# Mutating a nanobody against a bacterial nucleotidyltransferase domain protein

The target is a bacterial polymerase beta nucleotidyltransferase domain-containing protein.

Target sequence: MSASSREILAELKALLAHRFGEEVQQVMLFGSQSQGTATEDFDYDILVVLQHEYDWRKEKQIINACYHLDLKYDILTDVKVISLNELHSPKGQQPYIVNALQKGMSV

Starting nanobody, numbered sequentially along the chain: QVQLVESGGGLVQAGGSLRLSCAASGRTFSIISTGWFRQAPGKEREFVAVVDSTERGPDYAHSVKGRFTISRDNAKNTVYLQMNSLKPEDTAVYYCAVLALDPDDPPHIYWGQGTQVTVSS

Structure prediction before any mutation:
């Protein structure tokens, strides 16, 4: 991972922590593609793990906060949100969740 | 497609002011955030300012904070950069950029062609 990727992820975590506090448990960067041949529309795949259940308004707020960094750094992020409880459900068994937890970078 | 046209650049003496404008047009789109960037000769393009459609206030590069102000006029689909207390170091081509939702595609960043700002000492 390049230093710029780590810097972007750190700024994103700081931004989310400032706005949402302890609710934001973890922010992870993982790969934008699994095949290695497709045209990519996203530079960064982001997983945000929340401590508690959340509604659609909070999910939208988290995703919208990331757009600020997209333009600032000339990147495109694809942001997914999941709660700790959802990680224990079938939703946590989705391949991209498993990939993020096993191979992702966190700060 | 989103098309961006910058205007308001020019020559100004140090300590002066300029207001840049960026008009967005094109097919149906939703602009999520708008920013200004600049590129001086022989240097990489650098971030200047960004504002998005959320409740957050604008963000600025350290070198321009307190001197530059980004603002939006949603009715005119136009974004402005008010540049005060200009310094020779602010000389660059200034680019407008937007992050926009296209109904058919993921979000995409669109860039203007740039407007020259030259600050004489």
């Amino acid at each position: 991972m390049s230093a710029s990727s780590r810097e972007i992820l750190a700024e994103l975590k700081a931004l989310l922590a400032h706005r949402f506090g302890e609710e934001v448990q973890q922010v992870m960067l993982f790969g934008s593609q699994s095949q290695g041949t497709a045209t990519e529309d996203f530079d960064y795949d982001i997983l945000v793990v929340l401590q508690h259940e959340y509604d659609w308004r909070k999910e939208k707020q988290i995703i919208n906060a990331c757009y600020h960094l997209d333009l600032k750094y000339d990147i495109l992020t694809d942001v997914k949100v999941i709660s700790l409880n959802e990680l224990h459900s079938p939703k946590g068994q989705q391949p991209y969740i498993v990939n993020a937890l096993q191979k992702g970078m966190s700060v | 497609q989103v098309q961006l046209v910058e205007s308001g650049g020019g020559l100004v003496q140090a300590g002066g002011s300029l207001r840049l404008s960026c008009a967005a047009s094109g097919r149906t789109f939703s602009i999520i955030s708008t920013g200004w960037f600049r590129q001086a000769p022989g240097k990489e393009r650098e971030f200047v300012a960004v504002v998005d459609s959320t409740e957050r206030g604008p963000d600025y590069a350290h070198s321009v904070k307190g001197r530059f102000t980004i603002s939006r006029d949603n009715a005119k689909n136009t974004v402005y950069l008010q540049m005060n207390s200009l310094k020779p170091e602010d000389t660059a081509v200034y680019y407008c950029a937007v992050l926009a939702l296209d109904p058919d595609d993921p979000p995409h960043i669109y860039w203007g062609q740039g407007t020259q700002v030259t600050v004489s000492s």

All structures and effects described here are computed predictions, plausible but untested by experiment.

## Round 1: T54N and I109T

Applied to the starting nanobody, our first template, T54N and I109T are predicted to be strongly deleterious. In the template, CDR2 residue Thr54 makes no lasting target contact, while CDR3 residue Ile109 rests against the target's Leu71, Asp74 and Leu76. The variant cannot be placed reliably on the target. A smaller, more polar threonine probably covers those leucines poorly, though the mutations' effects cannot be separated.

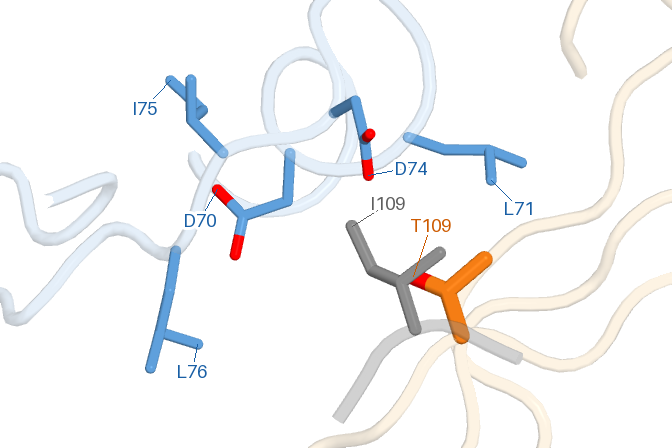
I109T near target Leu71, Asp74 and Leu76, with the old side chain in gray, the new one in orange and target residues in blue. These views use one predicted model apiece and draw its polar contacts as dashes; the description keeps to bonds found in a majority of the models.

## Round 2: S33V

With S33V, predicted binding is much stronger. Ser33 in CDR1 only grazes the target's Tyr67 and Leu71, whereas valine sits against both and against His68. Replacing a hydroxyl with a branched hydrocarbon plausibly fills space along this helix and buries nonpolar surface. Elsewhere, binder Glu55 gains contact with target Arg19, and binder Leu101 with target Tyr67. This variant becomes the template.

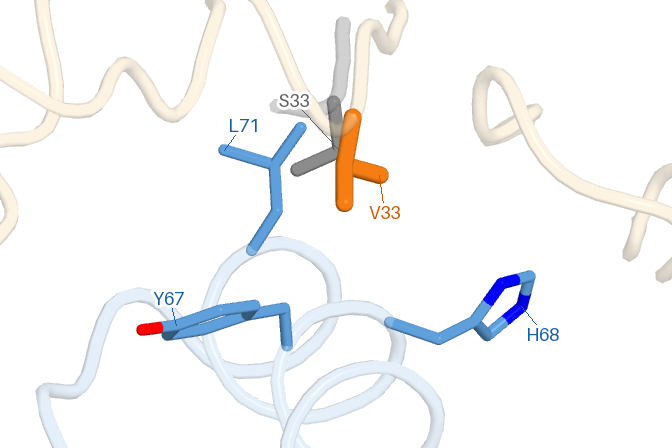
S33V beside target Tyr67, His68 and Leu71.

## Round 3: T54L, P106V, P107I and I109N

Together, T54L, P106V, P107I and I109N are expected to hurt. In CDR3, Val106 loses proline's contact with target Asp41, and Ile107 keeps target Tyr67 but gives up Phe42 and Leu76. Asn109 merely brushes target Leu71, leaving Asp74 and Leu76. In CDR2, Leu54 finds no steady partner. The thinner CDR3 packing is a likely cause, and the template is kept.

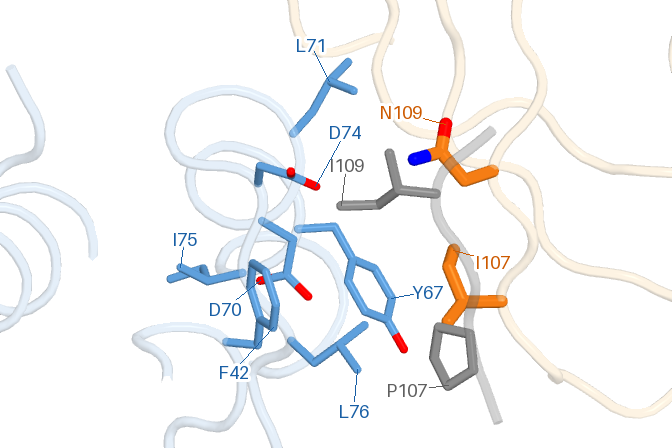
I109N and P107I with target Phe42, Tyr67, Leu71, Asp74 and Leu76.

## Round 4: G35F, E55K, P107L and I109L

Predicted binding is greatly reduced by G35F, E55K, P107L and I109L. No dependable complex emerges, so only the template offers clues. Its CDR1 Gly35 lies at the edge of target Leu71, where a phenyl ring may not fit. Its Glu55 forms a salt bridge with target Arg19, which lysine would tend to repel. The new leucines also reshape CDR3 where it meets target Leu76. Any of these could contribute, and none is retained.

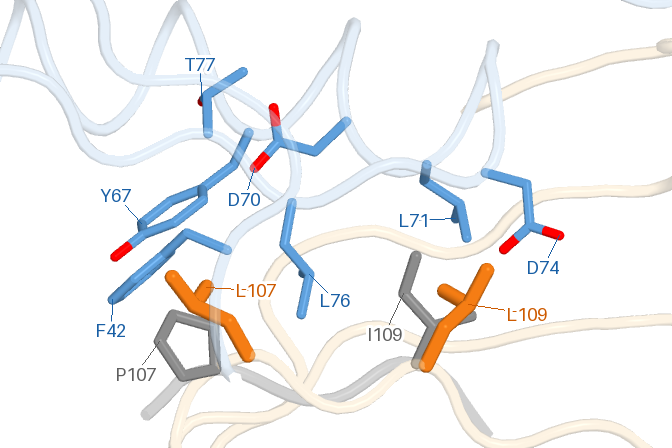
P107L and I109L, laid onto the earlier design's pose, near target Phe42, Tyr67, Leu71 and Leu76.

## Round 5: D59T and I109N

The pair D59T and I109N is expected to hurt severely, and is dropped. The variant's position on the target is uncertain. In the template, CDR2 residue Asp59 forms a salt bridge with target Lys72, despite lying near the target's like-charged Glu11. Threonine removes that charge, while asparagine puts a polar amide where binder Ile109 covers target Leu71 and Leu76. Both losses may matter.

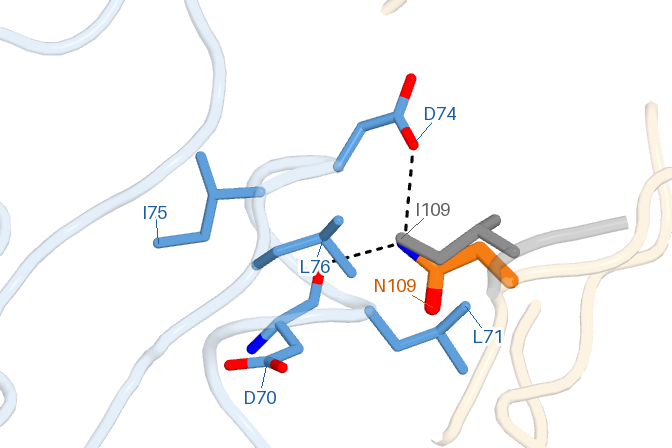
I109N alongside target Leu71, Asp74 and Leu76.

## Round 6: D52L

On its own, D52L is predicted to be deleterious. Asp52 in CDR2 hydrogen-bonds to target His68, whereas leucine simply leans against it. Binder Asp59 picks up a hydrogen bond to that histidine, apparently without making up the difference. Position 52 seems better served by a polar partner for the imidazole ring, so Asp52 stays.

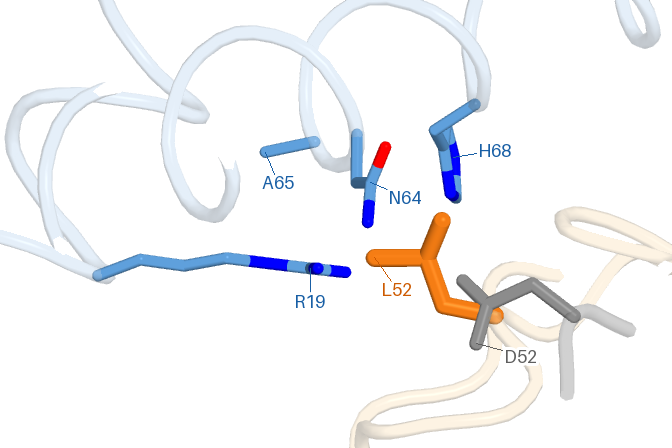
D52L among target Arg19, Asn64, Ala65 and His68.

## Round 7: T54D and R56D

Predicted binding is improved by T54D and R56D. Beforehand, these CDR2 positions do little: Thr54 skims target Asn64, and Arg56 has no stable partner. Both aspartates form salt bridges with target Arg19, and Asp56 also hydrogen-bonds to target His18, while binder Glu55 lets go of the arginine. A more acidic loop plausibly complements this basic patch, though neither mutation can be credited alone. Both enter the template.

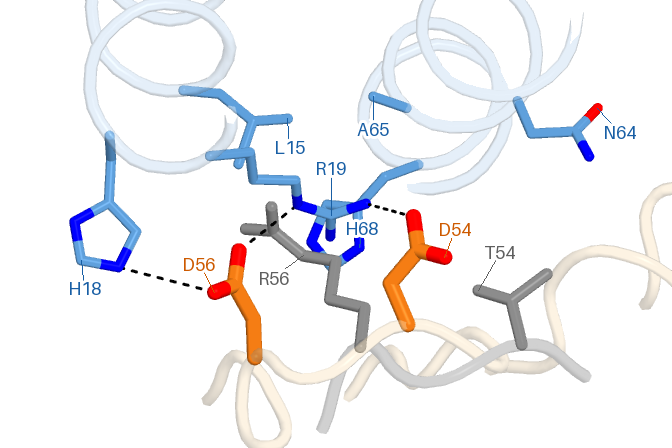
R56D and T54D with target His18, Arg19, Asn64 and His68.

## Round 8: G35E and L101I

Combining G35E with L101I makes predicted binding far weaker, and neither is kept. The model finds no convincing arrangement for the complex. Glutamate at binder position 35 would bring bulk and charge next to the target's nonpolar Leu71, where shedding water would be costly. In CDR3, isoleucine branches closer to the backbone than Leu101 and might disturb its contact with target Tyr67.

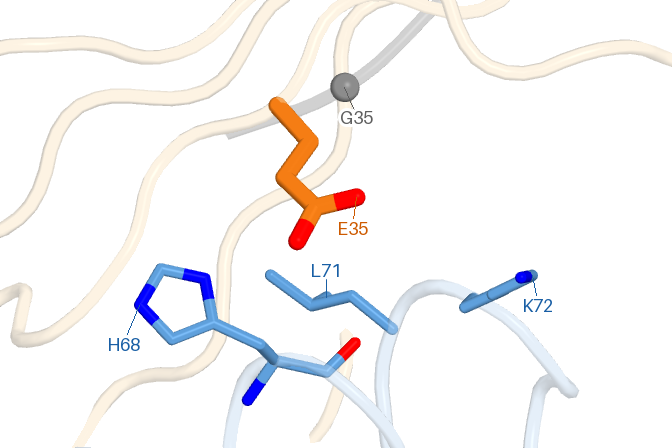
G35E near target His68, Leu71 and Lys72.

## Round 9: T34S and G35D

T34S with G35D is predicted to be highly deleterious, leaving the template as it is. Both original CDR1 residues lightly touch target Leu71, and the variant has no trustworthy bound structure. Phenylalanine, glutamate and aspartate at position 35 have now all accompanied large losses. This suggests little room for a side chain, although each comes with other mutations.

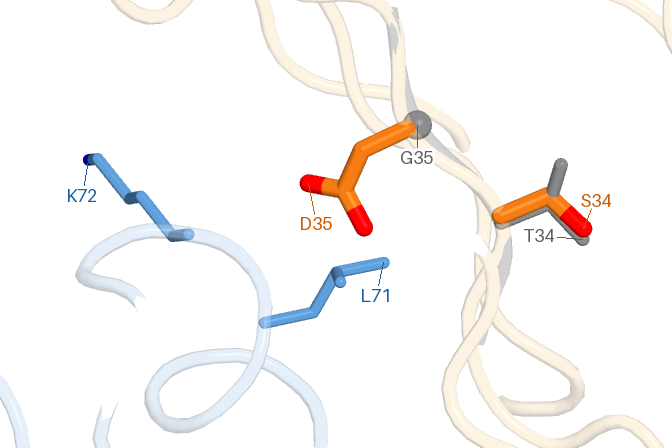
G35D and T34S, laid onto the earlier design's pose, beside target Leu71 and Lys72.

## Round 10: I32Y, V50I, L99A and P107T

With I32Y, V50I, L99A and P107T, predicted binding is reduced. Several contacts are nevertheless added: binder Tyr32 reaches target Lys60, binder Ile50 meets target Leu71, and binder His108 hydrogen-bonds to target Asp70. In CDR3, Ala99 still touches target Tyr67, while Thr107 trades that ring for target Leu76.

Meanwhile, the binder's Asp59, Leu101 and Ile109 lose packing against the target's Lys72, Tyr67 and Asp74, respectively. With changes in both directions, the contacts do not clearly explain the result. The template stands.

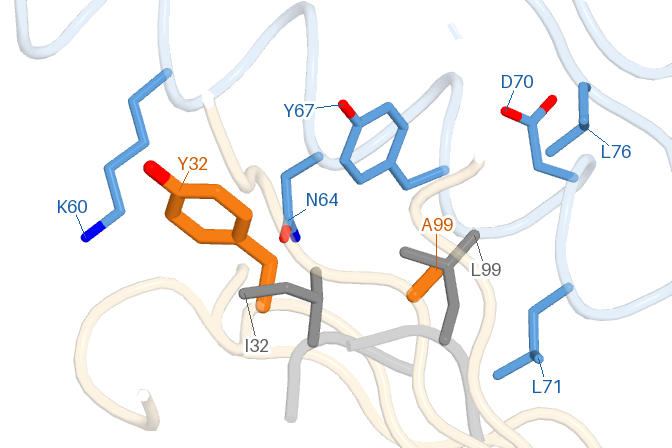
I32Y and L99A with target Lys60, Asn64, Tyr67 and Asp70.

## Round 11: V33L and D59N

V33L and D59N are expected to hurt greatly, and are set aside. No bound orientation is well supported. Leucine may be too long for the space that binder Val33 occupies against target Tyr67, His68 and Leu71. Asparagine resembles binder Asp59 in shape but lacks the charge for a salt bridge with target Lys72. Either change could be responsible.

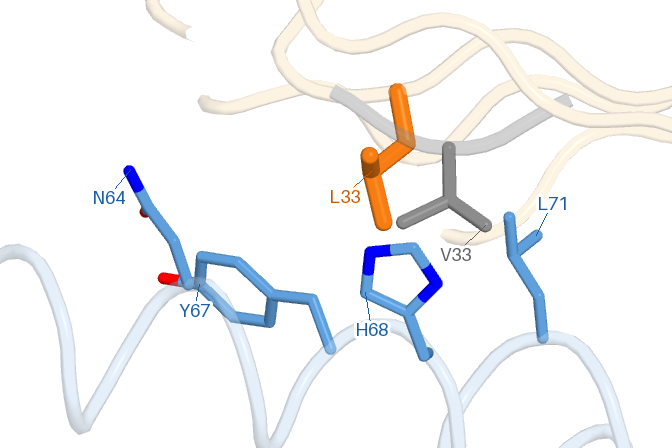
V33L beside target Asn64, Tyr67, His68 and Leu71.

## Round 12: V98Y and I109V

Predicted binding is weaker after V98Y and I109V, both in CDR3. Tyr98 loses valine's faint contact with target Leu71. Val109 keeps that leucine but no longer reaches target Asp74 or Leu76, and the binder's framework Trp111 also parts from Asp74. Isoleucine's extra carbon may provide useful reach, though the bulky tyrosine could share the blame. Neither mutation is carried forward.

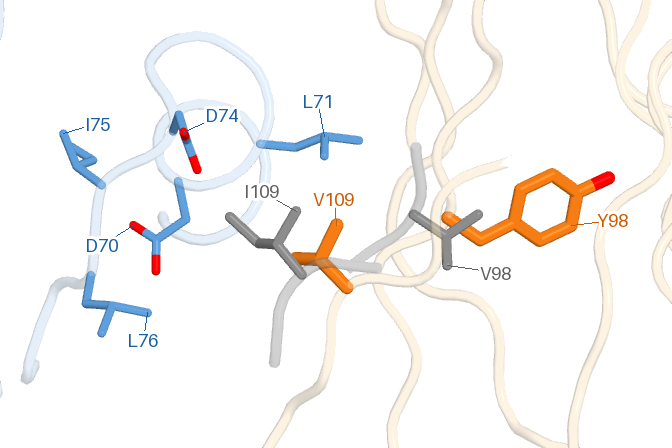
I109V and V98Y near target Leu71, Asp74 and Leu76.

## Round 13: A97G

The single mutation A97G is predicted to be neutral. At the base of CDR3, alanine and glycine alike make only marginal contact with target Leu71, so the methyl group seems to contribute little. Binder Asp59 loses packing against target Lys72 without evident cost. The template keeps Ala97.

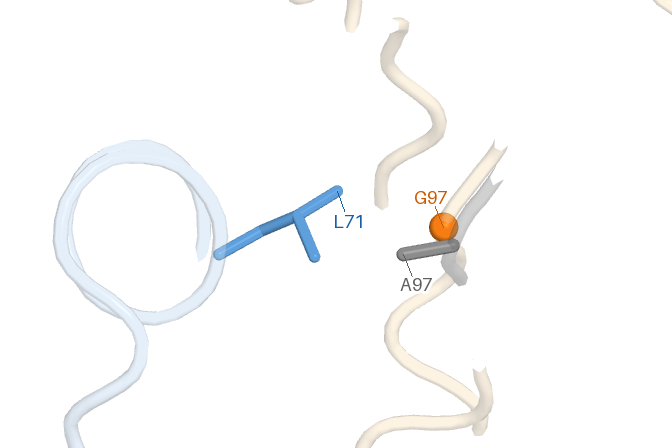
A97G next to target Leu71.

## Round 14: I109E

I109E is expected to hurt. Glutamate still lies against target Leu71, but loses isoleucine's packing with Asp74 and Leu76 and brings negative charge close to that aspartate. Target Asp74 also loses its salt bridge to binder Arg45 and its contact with binder Trp111. Repulsion and poorer nonpolar coverage are the likely reasons. As a lone mutation, this directly supports a preference for Ile109, which stays.

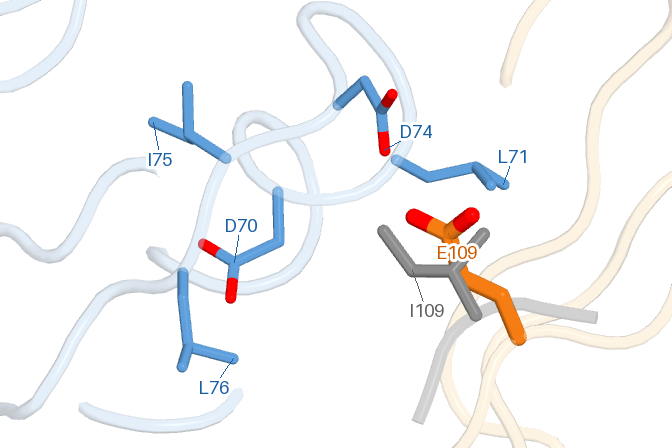
I109E with target Asp70, Leu71, Asp74 and Leu76.

## Round 15: V33I and L101A

For V33I plus L101A, predicted binding is sharply reduced. Binder Ile33 meets the same target residues as valine, while Ala101 no longer reaches target Tyr67. The binder's Ile32 and Val50 lose the target's Asn64 and Lys72, respectively, and binder Asp52 loses its hydrogen bond to target His68. A larger residue at 33 may nudge the helix away, or the shortened side chain at 101 may loosen the fit. Both mutations are discarded.

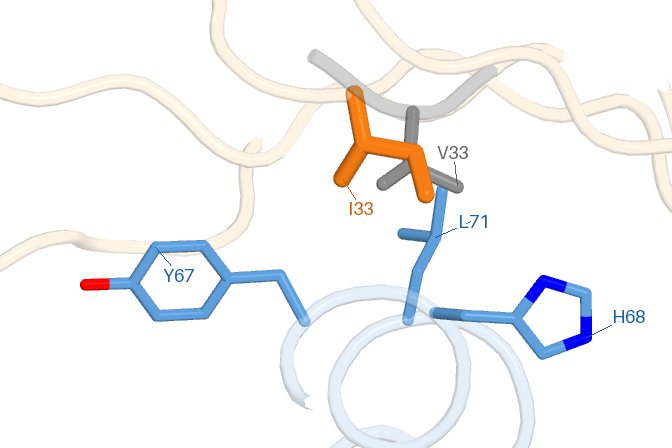
V33I against target Tyr67, His68 and Leu71.

## Round 16: I32F, V51M, P58T and L101R

The combination of I32F, V51M, P58T and L101R is predicted to be beneficial. Binder Phe32 keeps isoleucine's contacts with target Asn64 and Tyr67, and binder Arg101 replaces leucine's packing with a hydrogen bond to that tyrosine. In CDR2, Met51 makes no steady target contact and Thr58 just grazes target His68. Binder Val50 regains target Leu71, while binder Asp56 loses its salt bridge to target Arg19.

An aromatic neighbor and a hydrogen-bond donor may suit the tyrosine well, but no mutation is isolated here. All four join the template.

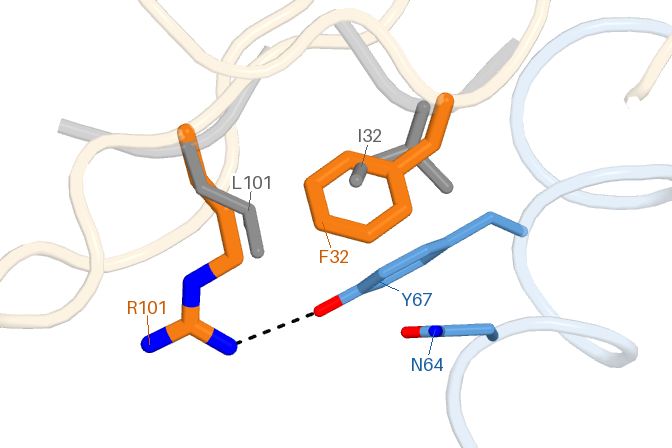
I32F and L101R with target Asn64 and Tyr67.

## The resulting design

The best design overall comes from round 16 and carries I32F, S33V, V51M, T54D, R56D, P58T and L101R. Its predicted binding is much stronger than the starting nanobody's, and its interface is modelled with confidence.

Final sequence: QVQLVESGGGLVQAGGSLRLSCAASGRTFSIFVTGWFRQAPGKEREFVAVMDSDEDGTDYAHSVKGRFTISRDNAKNTVYLQMNSLKPEDTAVYYCAVLARDPDDPPHIYWGQGTQVTVSS

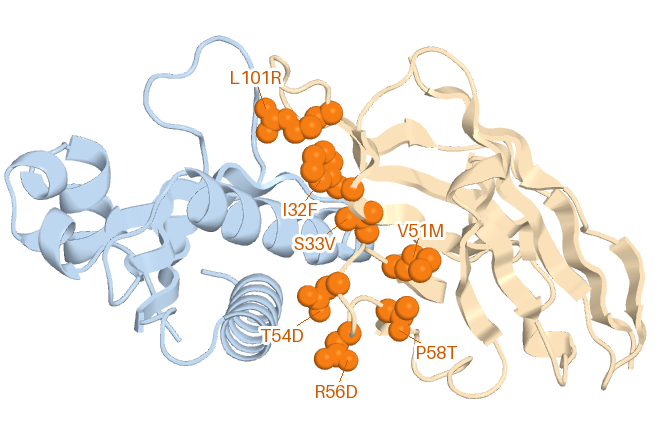
The whole final complex, with the target in pale blue, the binder in pale orange and side chains that differ from the start as orange spheres.

## What this target wants from a binder

The predictions favor closely fitted nonpolar side chains along the target helix bearing Tyr67, His68 and Leu71. Binder Val33 is the clearest case, accompanied by Phe32, Phe37, Val50, Leu99 and Pro107. Binder Ile109 extends this surface to target Asp74 and Leu76, and every variant replacing it has weaker predicted binding, although only glutamate is tested alone.

Around that core, the predictions favor complementary polar groups. An acidic CDR2 pairs Asp52 with target His68 and Arg19, Asp54 with target Arg19, Asp56 with target His18, and Asp59 with target Lys72. Binder Arg101 hydrogen-bonds to target Tyr67. The framework also takes part, with Arg45 and Trp111 at target Asp74 and Phe47 at target Lys72.

Single mutations argue against leucine at binder position 52 and negative charge at 109. Less directly, combined mutations argue against bulky or acidic replacements for binder Gly35, anything larger than valine at 33, and removing the charge at 59. Overall, the modelled interface favors a snug hydrophobic center bordered by matching charges and hydrogen bonds.